Client: The target is Activator of Hsp90 ATPase homolog 1-like protein, from Bacteroidota: MERVKFTSEFICRASPNIVYQFLTDPACLTRWFCDEVDINDQTYTFVWEGSAEIAELIEDKEGVMVRFAWEDADDDDEYLEFSITKSPVTGETIVYVTDFADDDEVDDQRALWESQLQRMKAKMGG

The starting antibody Fv, numbered sequentially along each chain, is: VH: QVQLVQSGAEVKKPGASVKVSCKAFGYTFTLSNIHWVRQAPGQGLEWVGWINPNSGKTNYAQKFQGRVTMTRDTSISTAYMELSRLRSDDTAVYYCARQGLRPKQLAIWGQGTMVTVSS VL: DIQMTQSPSSVSASVGDRVTIACRASESISKKLNWYQQRPGKAPQLLIYAASYLRSGVPSRFSGSGSGTDFTLTINSLQPEDFATYYCQQDYTKSYTFGGGTKLEIK

The two are predicted to dock like this:
């Protein structure tokens, strides 16, 4: 079973700054990503159904990119990254999600991100 | 709130089949695996398998391979476990449980379905 | 499949006692070990995940430790509601396995 890096693309109408808010602000994160979140310095404690997952925000470029490193990652160099840009053609915001999964689970993880980012889009008005 | 609700108790004869349902509430059904775990009277927990509701992919414990079939109907957010060629030692409470989205432990369980196999 | 061996199979204890339950995996499972509590007639409830983290709402008298193959659940200052059966379970592989359980009975 091999760990594979993959990137998925999502398009929304919200501005990059609003998307950045939904990726970092606890009041926004609980609307689409998790049940609860506590932030202490750069340490994010996300809770799903009473179980916590701890991540460090290891890269933070406001309105541009955030990268989380999971405490319990299988490999210390794995991460979850969101990068944000605008389409030069349409003016819409493009969000790139980079994640890692077992090679036979990549399609499932893409489906999860598609579902979660559609929830985020809905909460942002779009 | 997140909840799994199972079908009612079943009484079956040896050689028959049983199909237990597990309906999900309060979350997007397709995002996480549904596990089935059974417990014979006075005995411990025994993992039967899981189904991925998105793809329909399944993984069964070796003991049940060839006798168990797990399916789902995404339009009604319901998972099913069918066990065929029933024997008296299949008498047990059958639980469904949801694997977490990020954490993979089984935090949400159904109430259980008693299946009794007797002649 | 990874086999999970729990010991003891049962223990008698009094309210206020400290109890330790062991779980051993047949091969290393890192920290991918969960503990469940089951009261008679009820579905199991997740207690501890990732070997040592308490699920939200679980009393602090419960603790878990271990990594690799050897894990323990400790209950400090037993309360009447703690008399139940406890199961360990590994999620290191895609085929989950449970320990045989430990029944905690009031003395």
């Amino acid at each position: 079973m091999e760990r594979v890096k993959f990137t998925s693309e999502f398009i929304c109408r919200a501005s990059p700054n609003i998307v950045y808010q939904f990726l970092t602000d606890p009041a926004c994160l609980t609307r689409w990503f998790c049940d609860e979140v506590d932030i202490n310095d750069q340490t994010y404690t996300f809770v799903w159904e009473g179980s916590a997952e701890i991540a460090e925000l290891i890269e933070d470029k406001e309105g541009v990119m955030v990268r989380f490193a999971w405490e319990d990652a299988d490999d210390d160099d794995e991460y979850l990254e969101f990068s944000i840009t605008k389409s030069p053609v349409t003016g819409e915001t493009i969000v790139y999600v980079t994640d890692f999964a077992d090679d036979d689970e990549v399609d499932d993880q893409r489906a999860l991100w598609e579902s979660q980012l559609q929830r985020m889009k809905a909460k942002m008005g779009g | 709130q997140v909840q799994l609700v199972q079908s009612g108790a079943e009484v079956k004869k040896p050689g028959a089949s049983v199909k237990v349902s597990c309906k999900a509430f309060g979350y997007t059904f397709t995002l996480s695996n549904i596990h089935w775990v059974r417990q014979a009277p006075g005995q411990g927990l025994e993992w039967v398998g899981w189904i991925n509701p998105n793809s329909g992919k399944t993984n069964y414990a070796q003991k049940f391979q060839g006798r168990v079939t797990m399916t789902r109907d995404t339009s009604i957010s319901t998972a099913y476990m069918e066990l065929s060629r029933l024997r008296s030692d299949d008498t047990a409470v059958y639980y469904c449980a949801r694997q977490g989205l990020r954490p993979k432990q089984l935090a949400i369980w159904g109430q259980g379905t008693m299946v009794t196999v007797s002649s | 499949d990874i086999q999970m061996t729990q010991s003891p199979s049962s223990v008698s204890a009094s309210v206020g006692d400290r109890v330790t339950i062991a779980c051993r995996a047949s091969e290393s499972i890192s920290k991918k070990l969960n503990w469940y509590q089951q009261r008679p007639g009820k579905a199991p409830q997740l207690l501890i995940y990732a070997a040592s983290y308490l699920r939200s709402g679980v009393p602090s008298r419960f603790s878990g430790s271990g990594s690799g193959t050897d894990f323990t659940l400790t209950i400090n200052s037993l309360q009447p509601e703690d008399f139940a059966t406890y199961y360990c379970q590994q999620d290191y592989t895609k085929s989950y396995t449970f320990g045989g359980g430990t029944k905690l009975e009031i003395k």

Consultant: Every structure and binding effect here is computed rather than measured.

Client: The first step changes light Tyr53 to Asp and light Lys94 to Asn. What happens?

Consultant: Tyr53 hydrogen-bonds to target Glu71, and Lys94 forms salt bridges with target Asp104 and Glu105. The variant is predicted to bind far worse and is dropped. No reliable pose emerges, but adding negative charge and removing positive charge probably suits this acidic surface poorly.

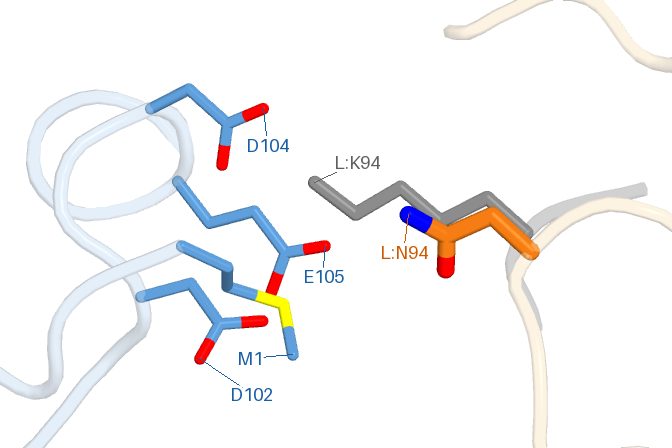
Light Lys94 to Asn near target Asp104 and Glu105, with the old side chain gray, the new orange and the target blue. Only one of the repeated predictions is pictured each time, with dashes for its possible hydrogen bonds; the text follows the consensus of the predictions, so the two can differ.

Client: What about heavy Leu106 to Met with light Arg55 to Phe?

Consultant: Leu106 has no lasting contact, while Arg55 hydrogen-bonds to target Glu49's backbone and rests against Gly50. The ranking hardly moves, so the starting design stays. Phe55 lies against both target residues, perhaps compensating for the missing bond.

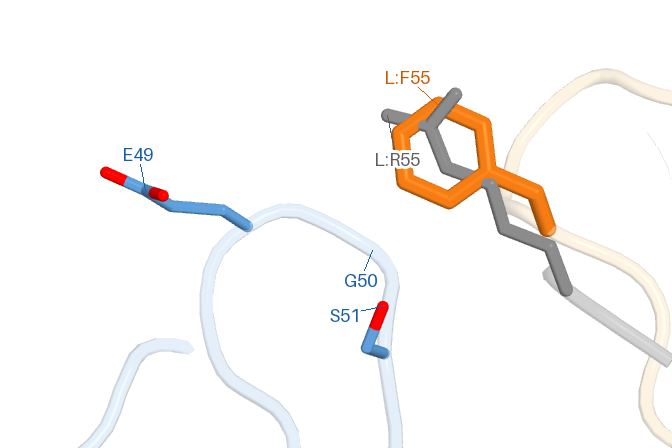
Light Arg55 to Phe beside target Glu49 and Gly50.

Client: And light Tyr49 to Leu with light Tyr53 to Arg?

Consultant: Tyr49, in the framework, touches target Ser51 and bonds to Ala52's backbone; Tyr53, in CDR-L2, bonds to target Glu71. This pair ranks higher and is carried forward. Leu49 keeps the Ser51 contact, while Arg53 takes over the backbone bond, meets target Ile54 and forms salt bridges with Glu53 and Glu71. Matching charges likely help.

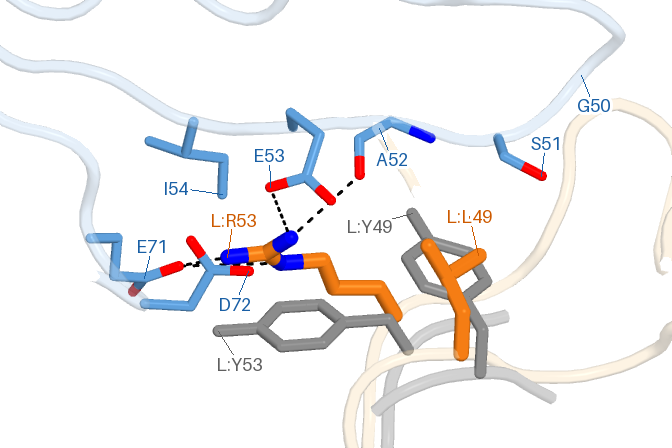
Light Tyr49 to Leu and Tyr53 to Arg near target Ser51, Ala52, Glu53 and Glu71.

Client: Suppose we change heavy Thr30 to Ile and light Leu49 to Tyr?

Consultant: Thr30 makes no stable contact, and Leu49 touches target Ser51. The variant falls far behind the best design so far in the prediction. Tyr49 reclaims target Ala52's backbone, while light Arg53 loses that bond and its bridge to target Glu53. The bulky ring may displace the arginine, though Ile30 could contribute.

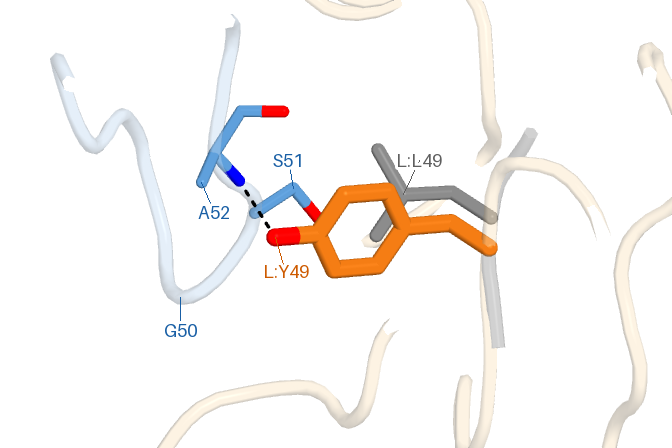
Light Leu49 to Tyr beside target Ser51 and Ala52.

Client: How do light Arg53 to Tyr and light Arg55 to Tyr fare?

Consultant: Arg53 engages target Ala52, Glu53, Ile54 and Glu71; Arg55 meets target Glu49 and Gly50. These changes are expected to reduce affinity, so both arginines stay. Tyr55 preserves its position's contacts, but Tyr53 keeps only Ile54 and a hydrogen bond to Glu71, making position 53 the likelier cause.

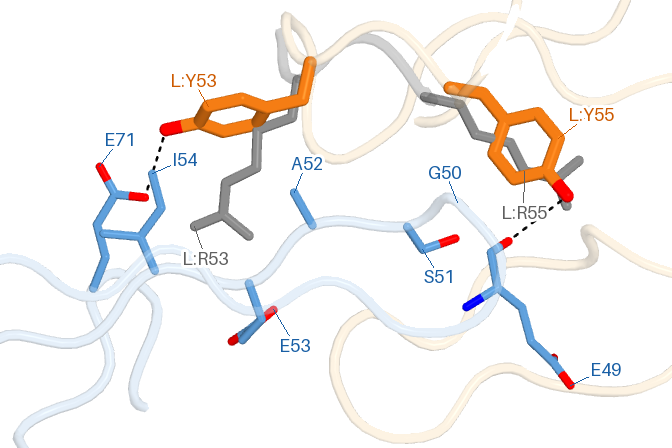
Light Arg53 to Tyr and Arg55 to Tyr near target Glu49, Glu53 and Glu71.

Client: What of heavy Asn52 to Ser with light Thr93 to Ser?

Consultant: Asn52, in CDR-H2, hydrogen-bonds to target Asp108; Thr93 has no regular partner. The result is predicted to bind better and becomes the best design so far. Ser52 keeps the bond, and heavy Asn54 now joins it on Asp108. Possibly the shorter side chain lets the loop settle against this helix, but neither change is tested alone.

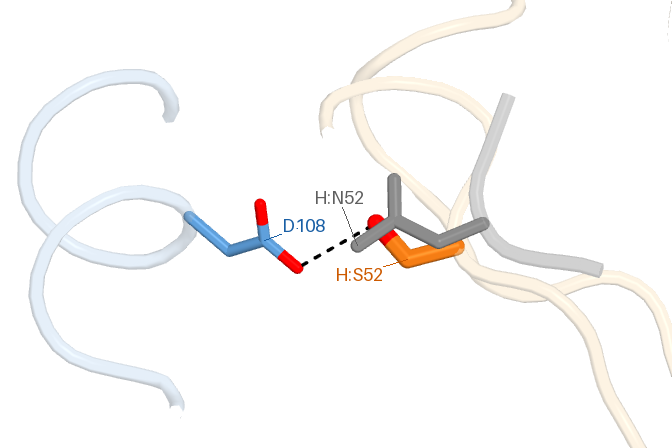
Heavy Asn52 to Ser beside target Asp108.

Client: And heavy Gly100 to Arg with light Leu49 to Tyr?

Consultant: Gly100, in CDR-H3, has no persistent contact; Leu49 sits against target Ser51. The pair ranks far lower and is discarded. Without a trustworthy pose, contacts cannot explain it, although Tyr49 also features in an earlier large drop.

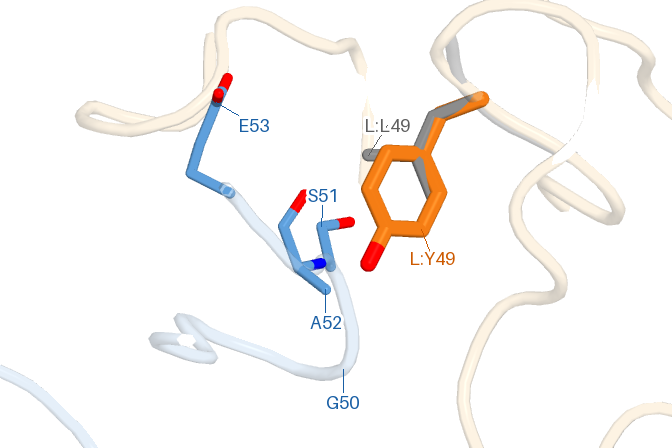
Light Leu49 to Tyr, overlaid on the earlier design's pose, near target Ser51 and Ala52.

Client: What follows from heavy Ser52 to Arg and light Arg53 to Gln?

Consultant: Ser52 bonds to target Asp108, and Arg53's partners include target Glu53 and Glu71. The variant comes out behind in the prediction. Arg52 forms salt bridges with target Glu105 and Asp108, but Gln53 merely grazes the surface, and light Lys32 loses its bridge to target Asp74. The light-chain losses seem to outweigh the gain.

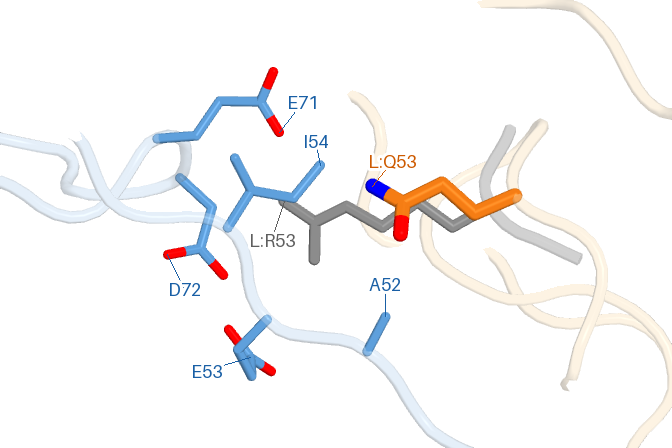
Light Arg53 to Gln near target Ala52, Glu53 and Glu71.

Client: How about heavy Ser55 to Arg and heavy Arg102 to Thr?

Consultant: Ser55 brushes target Asp108; Arg102 lies against target Trp48 and Trp70 and pairs with Asp99. Predicted binding is far worse. Arg55 gains a bridge to target Asp107, while Thr102 keeps the tryptophans but loses Asp99. Threonine may be too small for this site, though Arg55 could also be responsible.

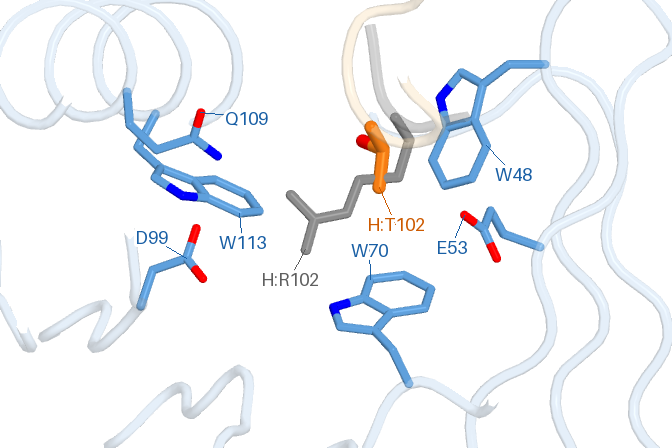
Heavy Arg102 to Thr among target Trp48, Trp70 and Asp99.

Client: And heavy Pro103 to Asn with light Lys94 to Trp?

Consultant: Pro103 contacts target Trp48, Ser51 and Glu53; Lys94 bridges to target Asp102, Asp104 and Glu105. This step ranks lower and is set aside. Asn103 holds only Glu53, with a hydrogen bond, and Trp94 leans on target Met1 and Asp104 without salt bridges. Lost packing and lost charge are both plausible causes.

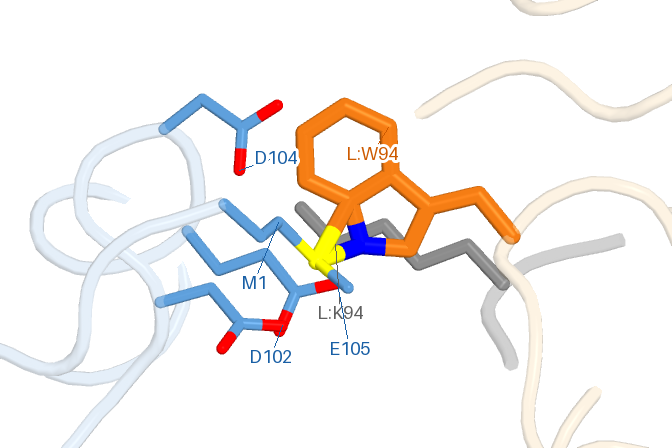
Light Lys94 to Trp near target Met1, Asp102, Asp104 and Glu105.

Client: What do heavy Leu31 to Phe and heavy Gln105 to Ser do?

Consultant: Leu31 sits on the target helix at Ala111, Leu112 and Ser115; Gln105 skims target Ser51 and Glu53. The changes are expected to reduce affinity. Phe31 misses Ala111, and heavy Pro103 leaves target Trp48, suggesting a looser fit.

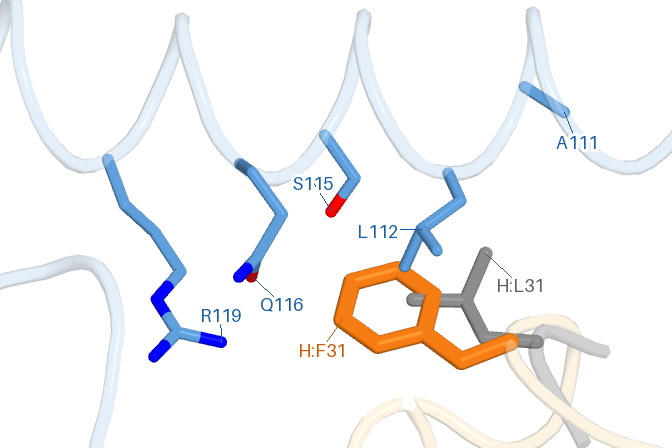
Heavy Leu31 to Phe beside target Ala111, Leu112 and Ser115.

Client: Suppose we take heavy Asn54 to Val and heavy Arg102 to Tyr?

Consultant: Asn54 bonds to target Asp108; Arg102 meets target Trp48, Trp70 and Asp99. The variant is predicted to bind worse. Tyr102 nestles among target Phe33, Trp48, Leu112 and Trp113 and bonds to Gln116. Val54, however, puts a nonpolar group against Asp108 in place of a hydrogen bond, which may be the cost.

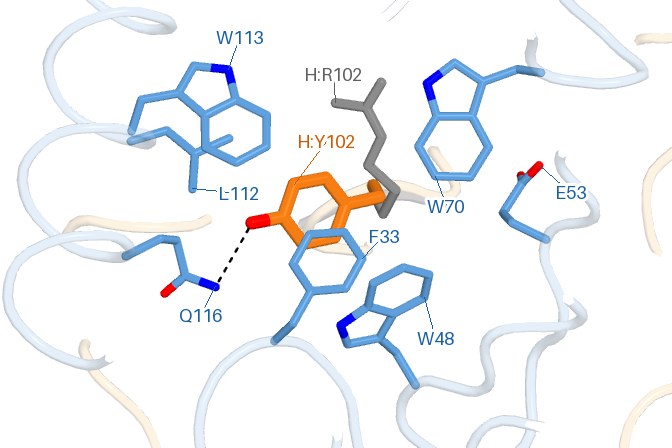
Heavy Arg102 to Tyr among target Phe33, Trp48, Trp113 and Gln116.

Client: What about heavy Asn33 to Ser and heavy Gln99 to Val?

Consultant: Asn33 only grazes target Asp108, and Gln99 has no consistent contact. The pair comes out ahead in the prediction and is kept. Neither new residue steadily touches the target, but heavy Leu101 now meets target Trp48 and Leu112, while light Arg53 loses its bridge to target Glu53. The benefit is probably indirect, through the shape of CDR-H3.

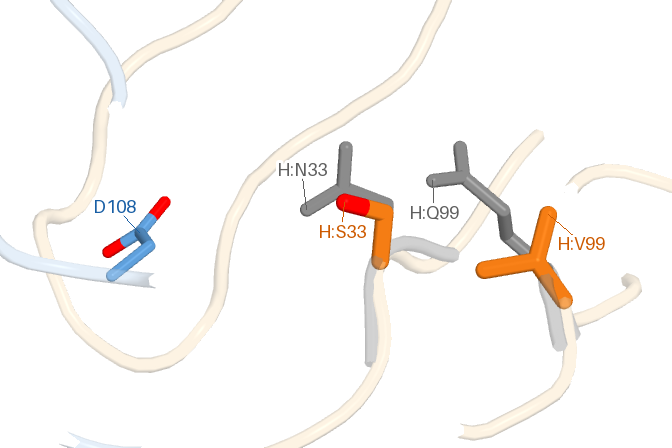
Heavy Asn33 to Ser and Gln99 to Val, with target Asp108.

Client: And heavy Gly100 to Pro with heavy Leu101 to His?

Consultant: Gly100 just reaches target Glu49; Leu101 spans target Trp48 and Leu112. This ranks lower than the best design so far. Pro100 touches Trp48, and His101 keeps leucine's partners and adds target Gln116, so the contacts offer no explanation. Proline might strain the loop, or histidine be too polar.

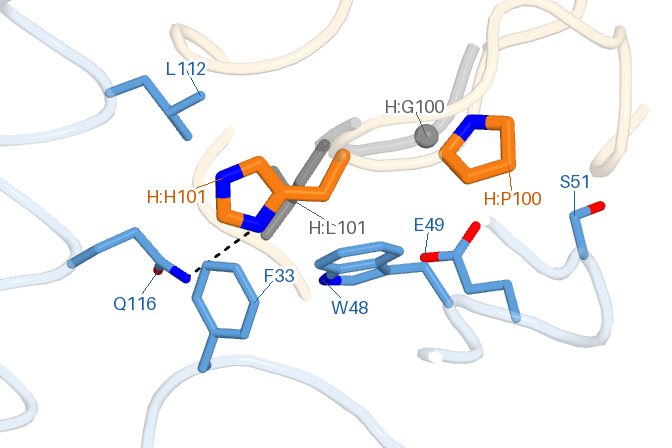
Heavy Gly100 to Pro and Leu101 to His near target Trp48, Leu112 and Gln116.

Client: How do heavy Arg102 to Phe and heavy Pro103 to His compare?

Consultant: Both old residues touch target Trp48 and Glu53, with Arg102 also on target Trp70 and Pro103 on target Ser51. Predicted binding is about level, and neither change is kept. His103 retains proline's partners, while Phe102 contacts target Phe33, Trp48, Leu112, Trp113 and Gln116. Aromatic packing can apparently stand in for arginine here.

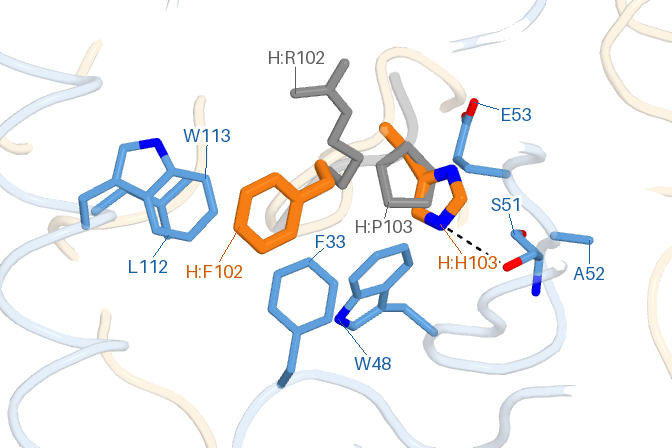
Heavy Arg102 to Phe and Pro103 to His among target Phe33, Trp48, Glu53 and Trp113.

Client: And heavy Ser55 to Gly with heavy Gly100 to Tyr?

Consultant: Ser55 lightly touches target Asp108, as Gly100 does target Glu49. The variant ranks far lower and is dropped. Gly55 makes no lasting contact, and Tyr100 presses on target Trp48 and Glu49. Every replacement of Gly100 accompanies a decline, suggesting that the loop needs its small size or flexibility, though none is made alone.

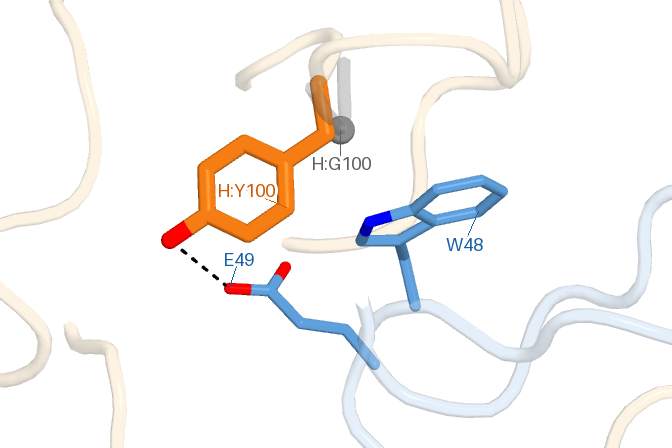
Heavy Gly100 to Tyr beside target Trp48 and Glu49.

Client: Which design is best overall?

Consultant: It combines heavy Asn33 to Ser, Asn52 to Ser and Gln99 to Val with light Tyr49 to Leu, Tyr53 to Arg and Thr93 to Ser. It is predicted to bind far better than the start: VH: QVQLVQSGAEVKKPGASVKVSCKAFGYTFTLSSIHWVRQAPGQGLEWVGWISPNSGKTNYAQKFQGRVTMTRDTSISTAYMELSRLRSDDTAVYYCARVGLRPKQLAIWGQGTMVTVSS VL: DIQMTQSPSSVSASVGDRVTIACRASESISKKLNWYQQRPGKAPQLLILAASRLRSGVPSRFSGSGSGTDFTLTINSLQPEDFATYYCQQDYSKSYTFGGGTKLEIK

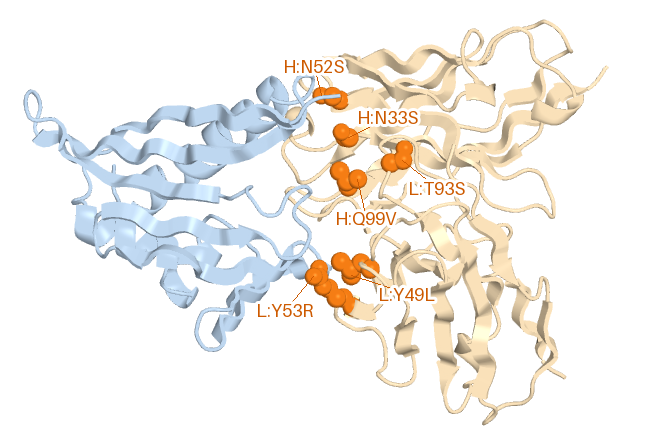
The final complex, with the target pale blue, the binder pale orange and side chains that differ from the start as orange spheres.

Client: So what does this target want from a binder?

Consultant: The predictions favor positive charges facing its acidic patches: light Arg53 at target Glu71, light Lys94 at target Asp102, Asp104 and Glu105, light Lys32 at target Asp74, and heavy Arg98 at target Glu49. Small polar residues at heavy 52 and 54 suit target Asp108, while light Arg55 and Ser56 hold the target backbone at Glu49 and Gly50.

They also favor leucines at heavy 31 and 101 against target Leu112, and a large side chain at heavy 102, with Pro103 alongside, against target Trp48.

Since the changes all come in pairs, individual roles remain inferences. Still, the predictions argue against removing the charge at light 53 or 94, replacing heavy Gly100 or Ser55, and putting tyrosine rather than leucine at light 49 beside light Arg53.